# A nanobody against the U-box domain of Arabidopsis protein 54

A tryptophan in a helix, neighbored by loops bearing isoleucine, methionine and proline, marked the binding site. The target was the U-box domain of U-box domain-containing protein 54 from Arabidopsis thaliana, and the binder was a 117-residue nanobody.

Target sequence: PRLEDFKCPISMEIMRDPHVAADGFTYEAEEFRKWLRSGGRTSPKTNKPLENHNLVPNHTLRIIIKDWLEKNPNY

Starting binder: EVQLVESGGGLVQPGRSLTLSCAASGSTLINVLAGWYRQAPGKQRELVAAILRGQTIYADSVKGRFTISRDNAKNSIYLQMNSLRPEDTALYYCARIEMGETFSAYWGQGTQVTVSS

Here is the predicted structure of the unmutated complex.
Amino acid sequence: PRLEDFKCPISMEIMRDPHVAADGFTYEAEEFRKWLRSGGRTSPKTNKPLENHNLVPNHTLRIIIKDWLEKNPNY
Amino acid sequence: EVQLVESGGGLVQPGRSLTLSCAASGSTLINVLAGWYRQAPGKQRELVAAILRGQTIYADSVKGRFTISRDNAKNSIYLQMNSLRPEDTALYYCARIEMGETFSAYWGQGTQVTVSS
């Protein structure tokens, strides 16, 4: 996986708590919650309406990112 | 092909204002997520503000003081920074987020903002 795949599309930071949104893309959970609280009702990636506002933890990606960070401590 | 050029940075006293500009060429800023990010020495780059059509999002530390806007005719985004504080000192980058299946972004070179007495 590429380093860009670890980054939240909104914050452009490596995700600590990756969650999958209704658009099928993964975001930092708190950044997506901010998007919704700020009135966001469309996908940040596609600009299409979100079918719902649920977030589902991406446990596999969280583990992969955590392992990568342990191997790259100066990042 | 895609170029983002930031301008408007400088040295200012606390409490003053600055407006940053980012002009895009080679691609449009319409209907894509675009925004301002900043990196202070020794810190990771962080989101300042982003805009997608009429929707905006702000970092908590700048909300109420900074305003992002877009001018479609000039293919540009702006960051109005009011009530500047020393902790706002950073290199400010403009970014355009690619839509689609794979994630990528285009970045500018950055414009320095220094807030000091």
């Amino acid at each position: 996986p590429r380093l860009e795949d670890f980054k939240c599309p909104i914050s452009m930071e490596i995700m600590r708590d990756p969650h999958v949104a209704a658009d099928g893309f993964t975001y930092e959970a708190e950044e997506f919650r901010k998007w919704l609280r700020s009135g966001g009702r469309t996908s940040p990636k596609t600009n299409k309406p979100l079918e719902n506002h649920n977030l589902v933890p991406n446990h596999t990606l969280r583990i992969i990112i955590k392992d990568w960070l342990e191997k790259n401590p100066n990042y | 092909e895609v170029q983002l050029v930031e301008s408007g940075g400088g040295l200012v006293q606390p409490g003053r204002s600055l407006t940053l500009s980012c002009a895009a060429s080679g691609s449009t800023l319409i209907n894509v997520l675009a925004g301002w990010y900043r990196q202070a020495p020794g810190k990771q780059r962080e989101l300042v503000a982003a805009i997608l059509r009429g929707q905006t999002i702000y970092a908590d530390s700048v909300k109420g003081r900074f305003t992002i806007s877009r001018d479609n005719a000039k293919n540009s985004i702006y960051l109005q920074m009011n009530s500047l504080r020393p902790e706002d000192t950073a290199l400010y980058y403009c970014a355009r987020i690619e839509m689609g299946e794979t994630f990528s972004a285009y970045w500018g070179q950055g414009t320095q903002v220094t807030v000091s007495s």

All structures and outcomes here were computed, not measured, and real binding may differ. Numbering ran sequentially along each chain, without an antibody scheme, and every edit was to the binder.

## Design 1: p.Ile57Arg and p.Tyr58Arg

In CDR2, Ile57 lay against target Ile10, Lys34 and Trp35, while Tyr58 grazed that lysine. Grafting two arginines onto the starting binder greatly loosened its predicted grip. No reliable bound arrangement emerged, perhaps because positive charges suited neither the hydrophobic patch nor the lysine.

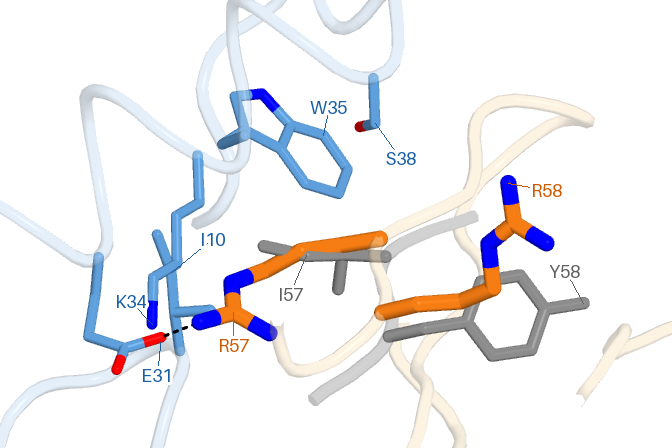
Edits p.Ile57Arg and p.Tyr58Arg, with old side chains gray, new ones orange, and target residues, including Ile10, Lys34 and Trp35, blue. These views use one predicted model apiece and draw its polar contacts as dashes; a bond that most other predictions lack is treated as absent in the text.

## Design 2: p.Ile57Leu and p.Met99Pro

Ile57, beside target Ile10, Lys34 and Trp35, became leucine, and CDR3 Met99, resting on target Lys45, became proline. Compared with the start, this binder gained predicted affinity and became the running best.

Leu57 kept target Lys34 and Trp35. Pro99 only brushed target Lys45, but the backbones of binder Gly100 and Thr102 gained hydrogen bonds to it. Proline may have shaped the loop favorably, although neither edit was isolated.

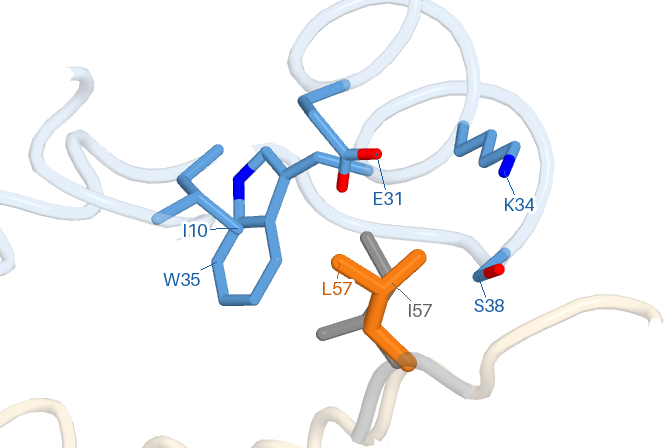
Edit p.Ile57Leu beside target Ile10, Lys34 and Trp35.

## Design 3: p.Asn31Arg and p.Arg53Tyr

CDR1 Asn31 skimmed target Asn47, and CDR2 Arg53 leaned on it. Per the model, substituting arginine and tyrosine probably lowered affinity sharply. The binder could not be placed with confidence, leaving the cause unclear.

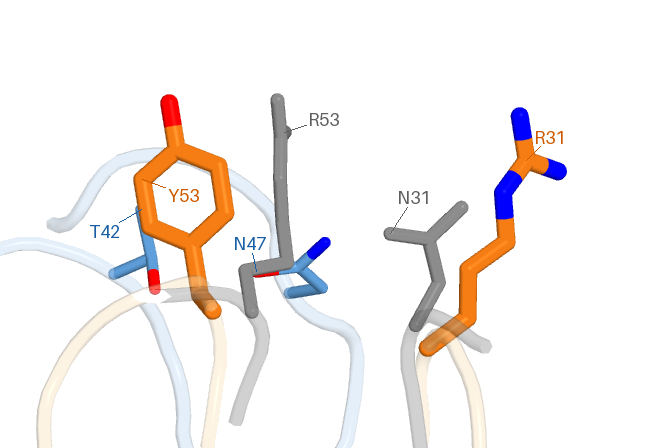
Edits p.Arg53Tyr and p.Asn31Arg, overlaid on the earlier pose, near target Thr42 and Asn47.

## Design 4: p.Arg53Gln

Arg53, against target Asn47, was next replaced alone. The predicted outcome for glutamine was a gain over the running best, and the edit was carried forward. Gln53 hydrogen-bonded to that asparagine. Amides both donate and accept hydrogen bonds, which likely made the two good partners.

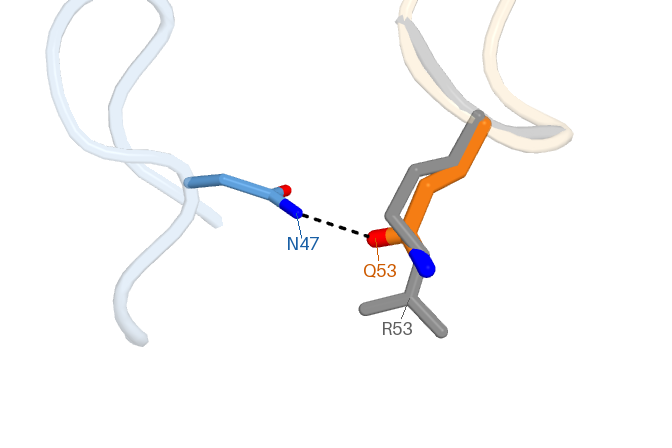
Edit p.Arg53Gln beside target Asn47.

## Design 5: p.Asn31Gly and p.Ile97Val

Asn31 lightly touched target Asn47, and CDR3 Ile97 sat on target Met12. With both shortened, the binder was expected to bind about as well, so the running best stood. Gly31 and Val97 preserved those contacts. Binder Gln53 lost its hydrogen bond, suggesting that this bond alone did not explain the earlier gain.

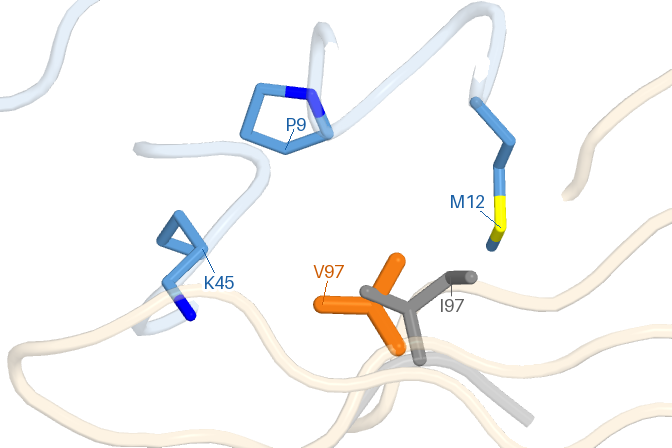
Edit p.Ile97Val near target Pro9, Met12 and Lys45.

## Design 6: p.Ile97Met

Branched Ile97, on target Met12, became flexible methionine. Grafting this onto the running best left its predicted grip essentially unchanged, and the edit was dropped. Met97 reached target Pro9 and Lys45 instead, while binder Arg45 formed a salt bridge with target Glu13, apparently an even trade.

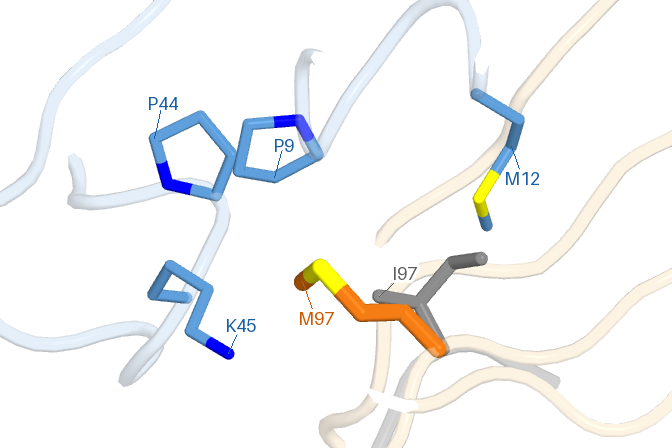
Edit p.Ile97Met among target Pro9, Met12 and Lys45.

## Design 7: p.Thr56Gln and p.Leu57Trp

In CDR2, Thr56 grazed target Ser38, and Leu57 contacted target Lys34 and Trp35. Against the running best, the binder with both enlarged showed a large loss of predicted affinity. It had no dependable placement. The bulky indole may have crowded the target helix, though the glutamine could also have contributed.

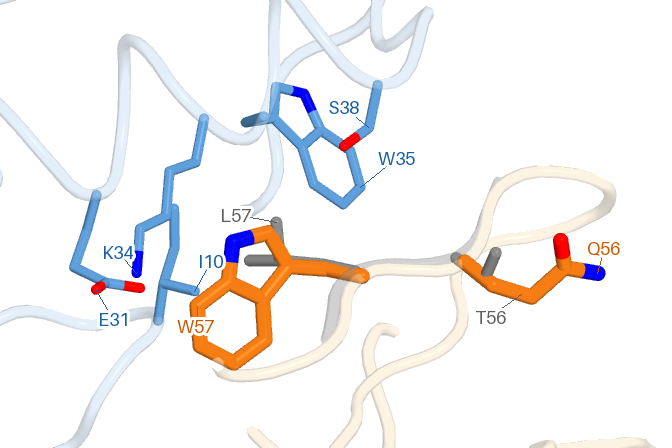
Edits p.Leu57Trp and p.Thr56Gln, overlaid on the earlier pose, near target Lys34, Trp35 and Ser38.

## Design 8: p.Gly100Trp and p.Phe103His

In CDR3, the Gly100 backbone hydrogen-bonded to target Lys45, and Phe103 brushed target Glu4. Per the model, this pair of edits probably cut affinity steeply.

Trp100 found no stable partner. His103 met target Glu4 and Asp5 and hydrogen-bonded to the target's Lys7 backbone. Glycine permits turns that other residues strain to make, so its loss may have outweighed the new contacts.

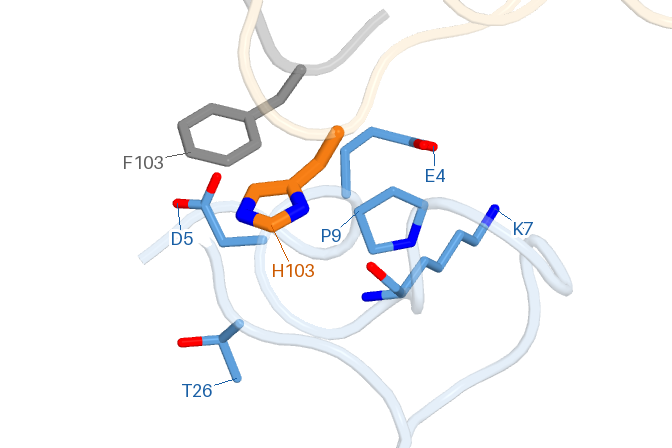
Edit p.Phe103His near target Glu4, Asp5 and Lys7.

## Design 9: p.Gln55Trp and p.Leu57Ile

CDR2 Gln55 lay along target Trp35, Gly39 and Gly40, hydrogen-bonding to the target backbone at Ser38 and Gly40. Binder Leu57 touched target Lys34 and Trp35. With both edits in place, the binder was expected to bind far worse, and its position was uncertain. Since the starting binder had accommodated Ile57, losing the glutamine's amide was the likelier cause.

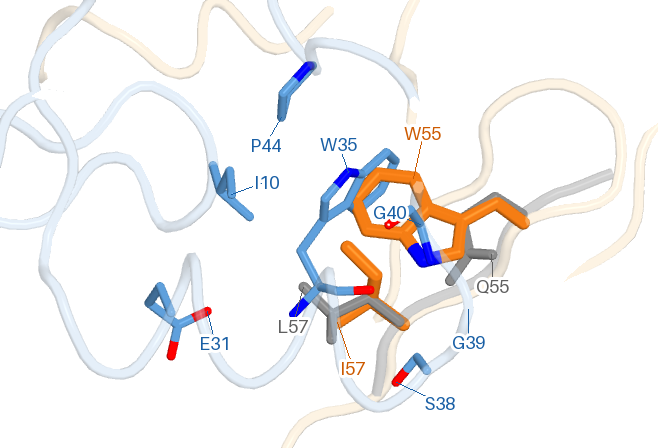
Edits p.Gln55Trp and p.Leu57Ile, overlaid on the earlier pose, near target Trp35, Ser38 and Gly40.

## Design 10: p.Leu33Phe and p.Thr102Ile

CDR1 Leu33 spanned target Ile10 and Trp35, while the backbone of CDR3 Thr102 bonded to target Lys45. Adding both edits left the predicted grip about the same, and neither was kept.

Phe33 additionally reached target Pro44, while Ile102 only skimmed target Arg2 and Lys45. Elsewhere, binder Phe103 gained a hydrogen bond, whereas binder Gln55 and Glu98 lost hydrogen bonding. The changes presumably cancelled.

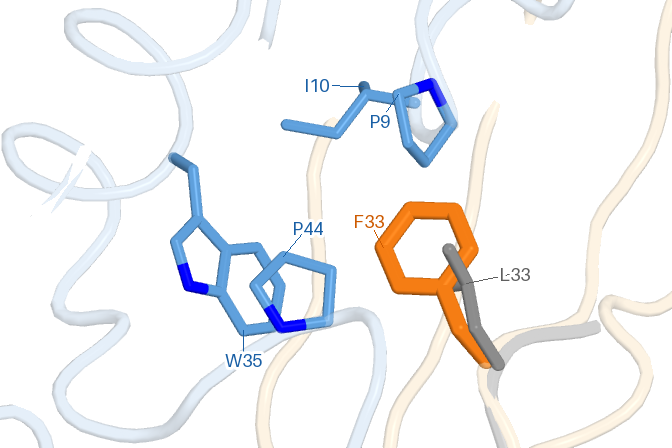
Edit p.Leu33Phe among target Ile10, Trp35 and Pro44.

## Design 11: p.Ile97Gly and p.Phe103His

Ile97 rested on target Met12, and Phe103 scarcely reached target Glu4. The predicted outcome for glycine and histidine together was a gain, making this the running best.

Gly97 hardly touched target Met12, but binder Ala95 now did so firmly. His103 settled against target Asp5, Pro9 and Thr26 and hydrogen-bonded to the target's Lys7 backbone, which a phenyl ring cannot do. Binder Arg45 paired with target Glu13. Removing the isoleucine may have made room for histidine, but the credit belonged to the pair.

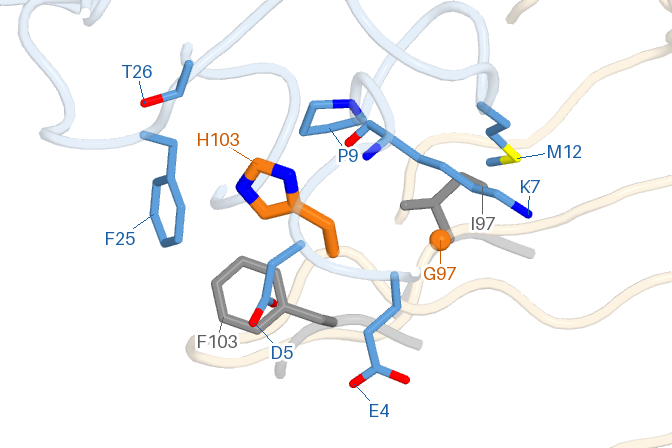
Edits p.Phe103His and p.Ile97Gly near target Asp5, Lys7, Pro9, Met12 and Thr26.

## Design 12: p.Leu52Glu and p.Ser104Lys

CDR2 Leu52 nestled among target Trp35, Pro44 and Asn47, and CDR3 Ser104 grazed target Glu4. Compared with the running best, the binder carrying both charges showed a large loss of predicted affinity. Glu52 lost target Trp35, and Lys104 stayed peripheral. Stripping water from a carboxylate in a largely nonpolar spot was a plausible cost.

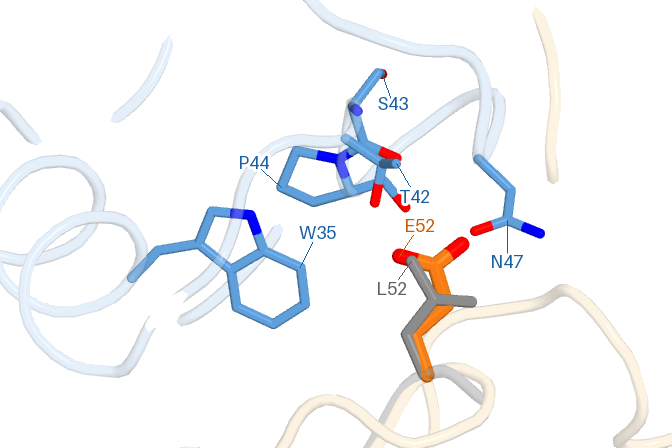
Edit p.Leu52Glu among target Trp35, Pro44 and Asn47.

## Design 13: p.Leu33Val

Leu33, against target Ile10 and Trp35, was shortened to valine. Per the model, this probably did not alter affinity, and leucine stayed. Val33 gave up both contacts but touched target Pro44 and formed a backbone hydrogen bond with it. Together with new contacts from binder Asn31 and Val32, this seemed to compensate.

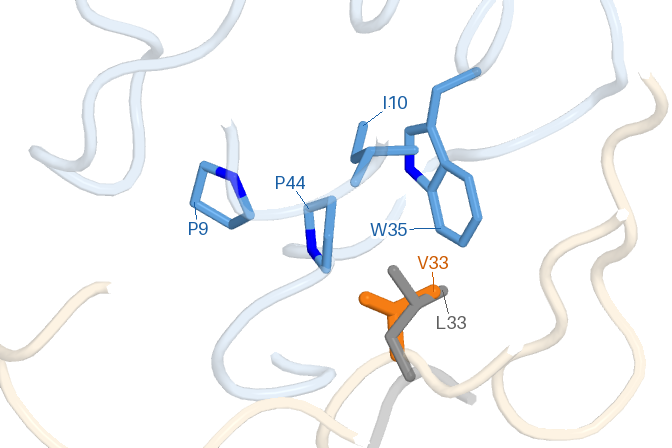
Edit p.Leu33Val among target Ile10, Trp35 and Pro44.

## Design 14: p.Leu33Trp

The same leucine, touching target Ile10 and Trp35, became tryptophan. With this edit in place, the binder was expected to bind far worse. No trustworthy complex emerged, possibly because the double ring exceeded the available space.

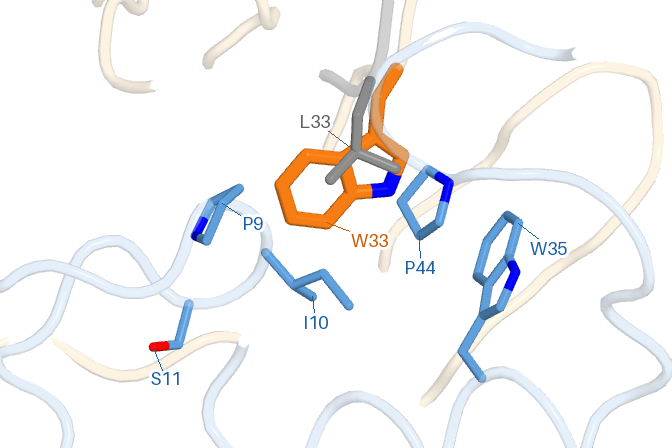
Edit p.Leu33Trp near target Ile10, Trp35 and Pro44.

## Design 15: p.Gln55Ile

Gln55 hydrogen-bonded to the backbone of target Ser38 and Gly40, where the helix ended. Grafting isoleucine here greatly loosened the predicted grip. Ile55 covered the same surface without those bonds, while binder Leu33 lost target Trp35 and binder His103 lost target Thr26. Helix ends expose unpaired backbone groups, which a hydrocarbon side chain probably left unsatisfied.

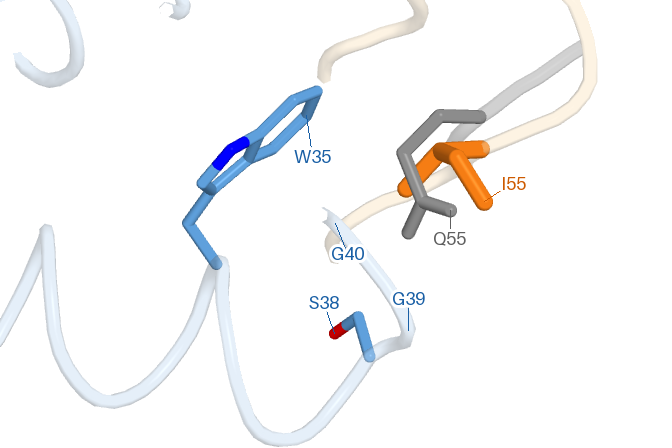
Edit p.Gln55Ile beside target Trp35, Ser38, Gly39 and Gly40.

## Design 16: p.Leu52Gln and p.Gly100Trp

Leu52 contacted target Trp35, Pro44 and Asn47, and Gly100 bonded to target Lys45. The predicted outcome for replacing both, relative to the running best, was a loss.

Gln52 hydrogen-bonded to target Thr42 and the backbone of target Ser43 and Pro44. However, Trp100 merely brushed target Lys48, and binder His103 lost its hold on target Lys7, Pro9 and Thr26. A disturbed CDR3 was again a reasonable suspect, although Trp100 was not tested alone.

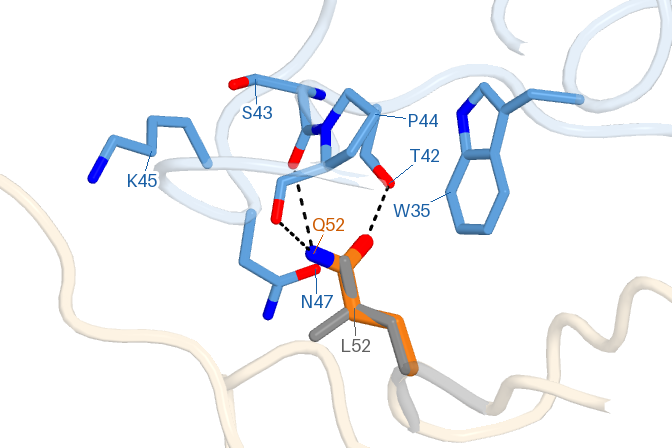
Edit p.Leu52Gln near target Trp35, Thr42, Ser43 and Pro44.

## Design 17: p.Leu57Trp

Leu57, against target Lys34 and Trp35, became tryptophan with no accompanying edit. Compared with the running best, this binder showed a large loss of predicted affinity and could not be reliably positioned. Tryptophan alone sufficed, supporting the inference that space beside the helix was limited.

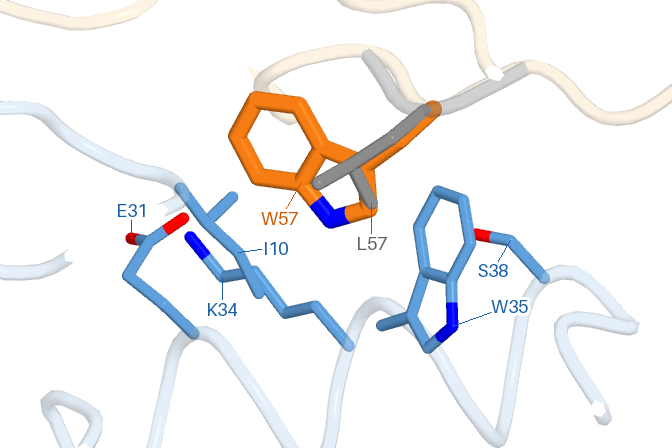
Edit p.Leu57Trp, overlaid on the earlier pose, near target Lys34 and Trp35.

## Design 18: p.Leu33Phe

Leu33, on target Ile10 and Trp35, became phenylalanine by itself. Per the model, this probably lowered affinity severely, and no convincing bound arrangement remained. Design 10 had tolerated Phe33 alongside binder Ile97, Ile102 and Phe103. Its fit therefore seemed to depend on CDR3, though the contacts did not reveal how.

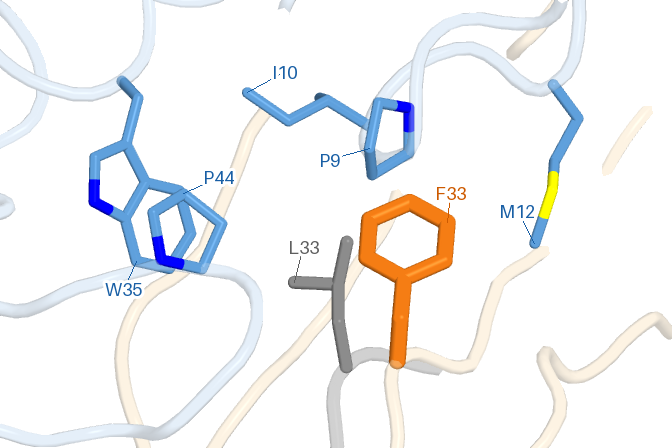
Edit p.Leu33Phe near target Ile10, Met12, Trp35 and Pro44.

## The resulting binder

Design 11 was the best overall, with far better predicted binding than the start. It carried p.Arg53Gln, p.Ile57Leu, p.Ile97Gly, p.Met99Pro and p.Phe103His.

Final binder: EVQLVESGGGLVQPGRSLTLSCAASGSTLINVLAGWYRQAPGKQRELVAAILQGQTLYADSVKGRFTISRDNAKNSIYLQMNSLRPEDTALYYCARGEPGETHSAYWGQGTQVTVSS

Its interface was modelled with confidence. In that complex, binder Asn31 rather than Gln53 supplied the hydrogen bond to target Asn47.

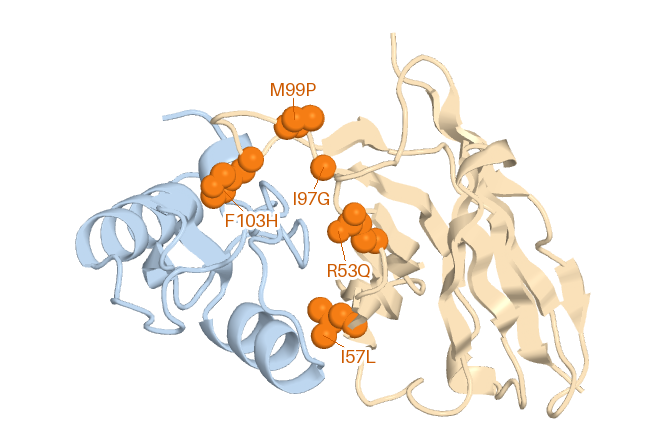
The whole final complex, with the target pale blue, the binder pale orange and side chains differing from the start as orange spheres.

## What this target wanted from a binder

The predictions favored medium-sized aliphatic side chains around target Trp35, supplied by binder Leu33, Leu52 and Leu57, with valine tolerated at 33. Beside them, they favored amides: binder Gln55 for the exposed backbone of target Ser38 and Gly40, and glutamine over arginine at binder position 53.

In CDR3, the favored loop contained Pro99 and Gly100 and offered backbone hydrogen bonds to target Lys45. It also combined Gly97 with His103, whose polar ring reached the target's Lys7 backbone. Binder Tyr37, Ala95 and Trp107 covered target Met12, and binder Arg45 paired with target Glu13, although no edit tested these positions.

The predictions argued against tryptophan at binder positions 33 and 57, phenylalanine at 33 with the final CDR3, and a hydrophobic replacement for Gln55. Less directly, through paired edits, they also disfavored charge at 52 or 57 and bulk at 100.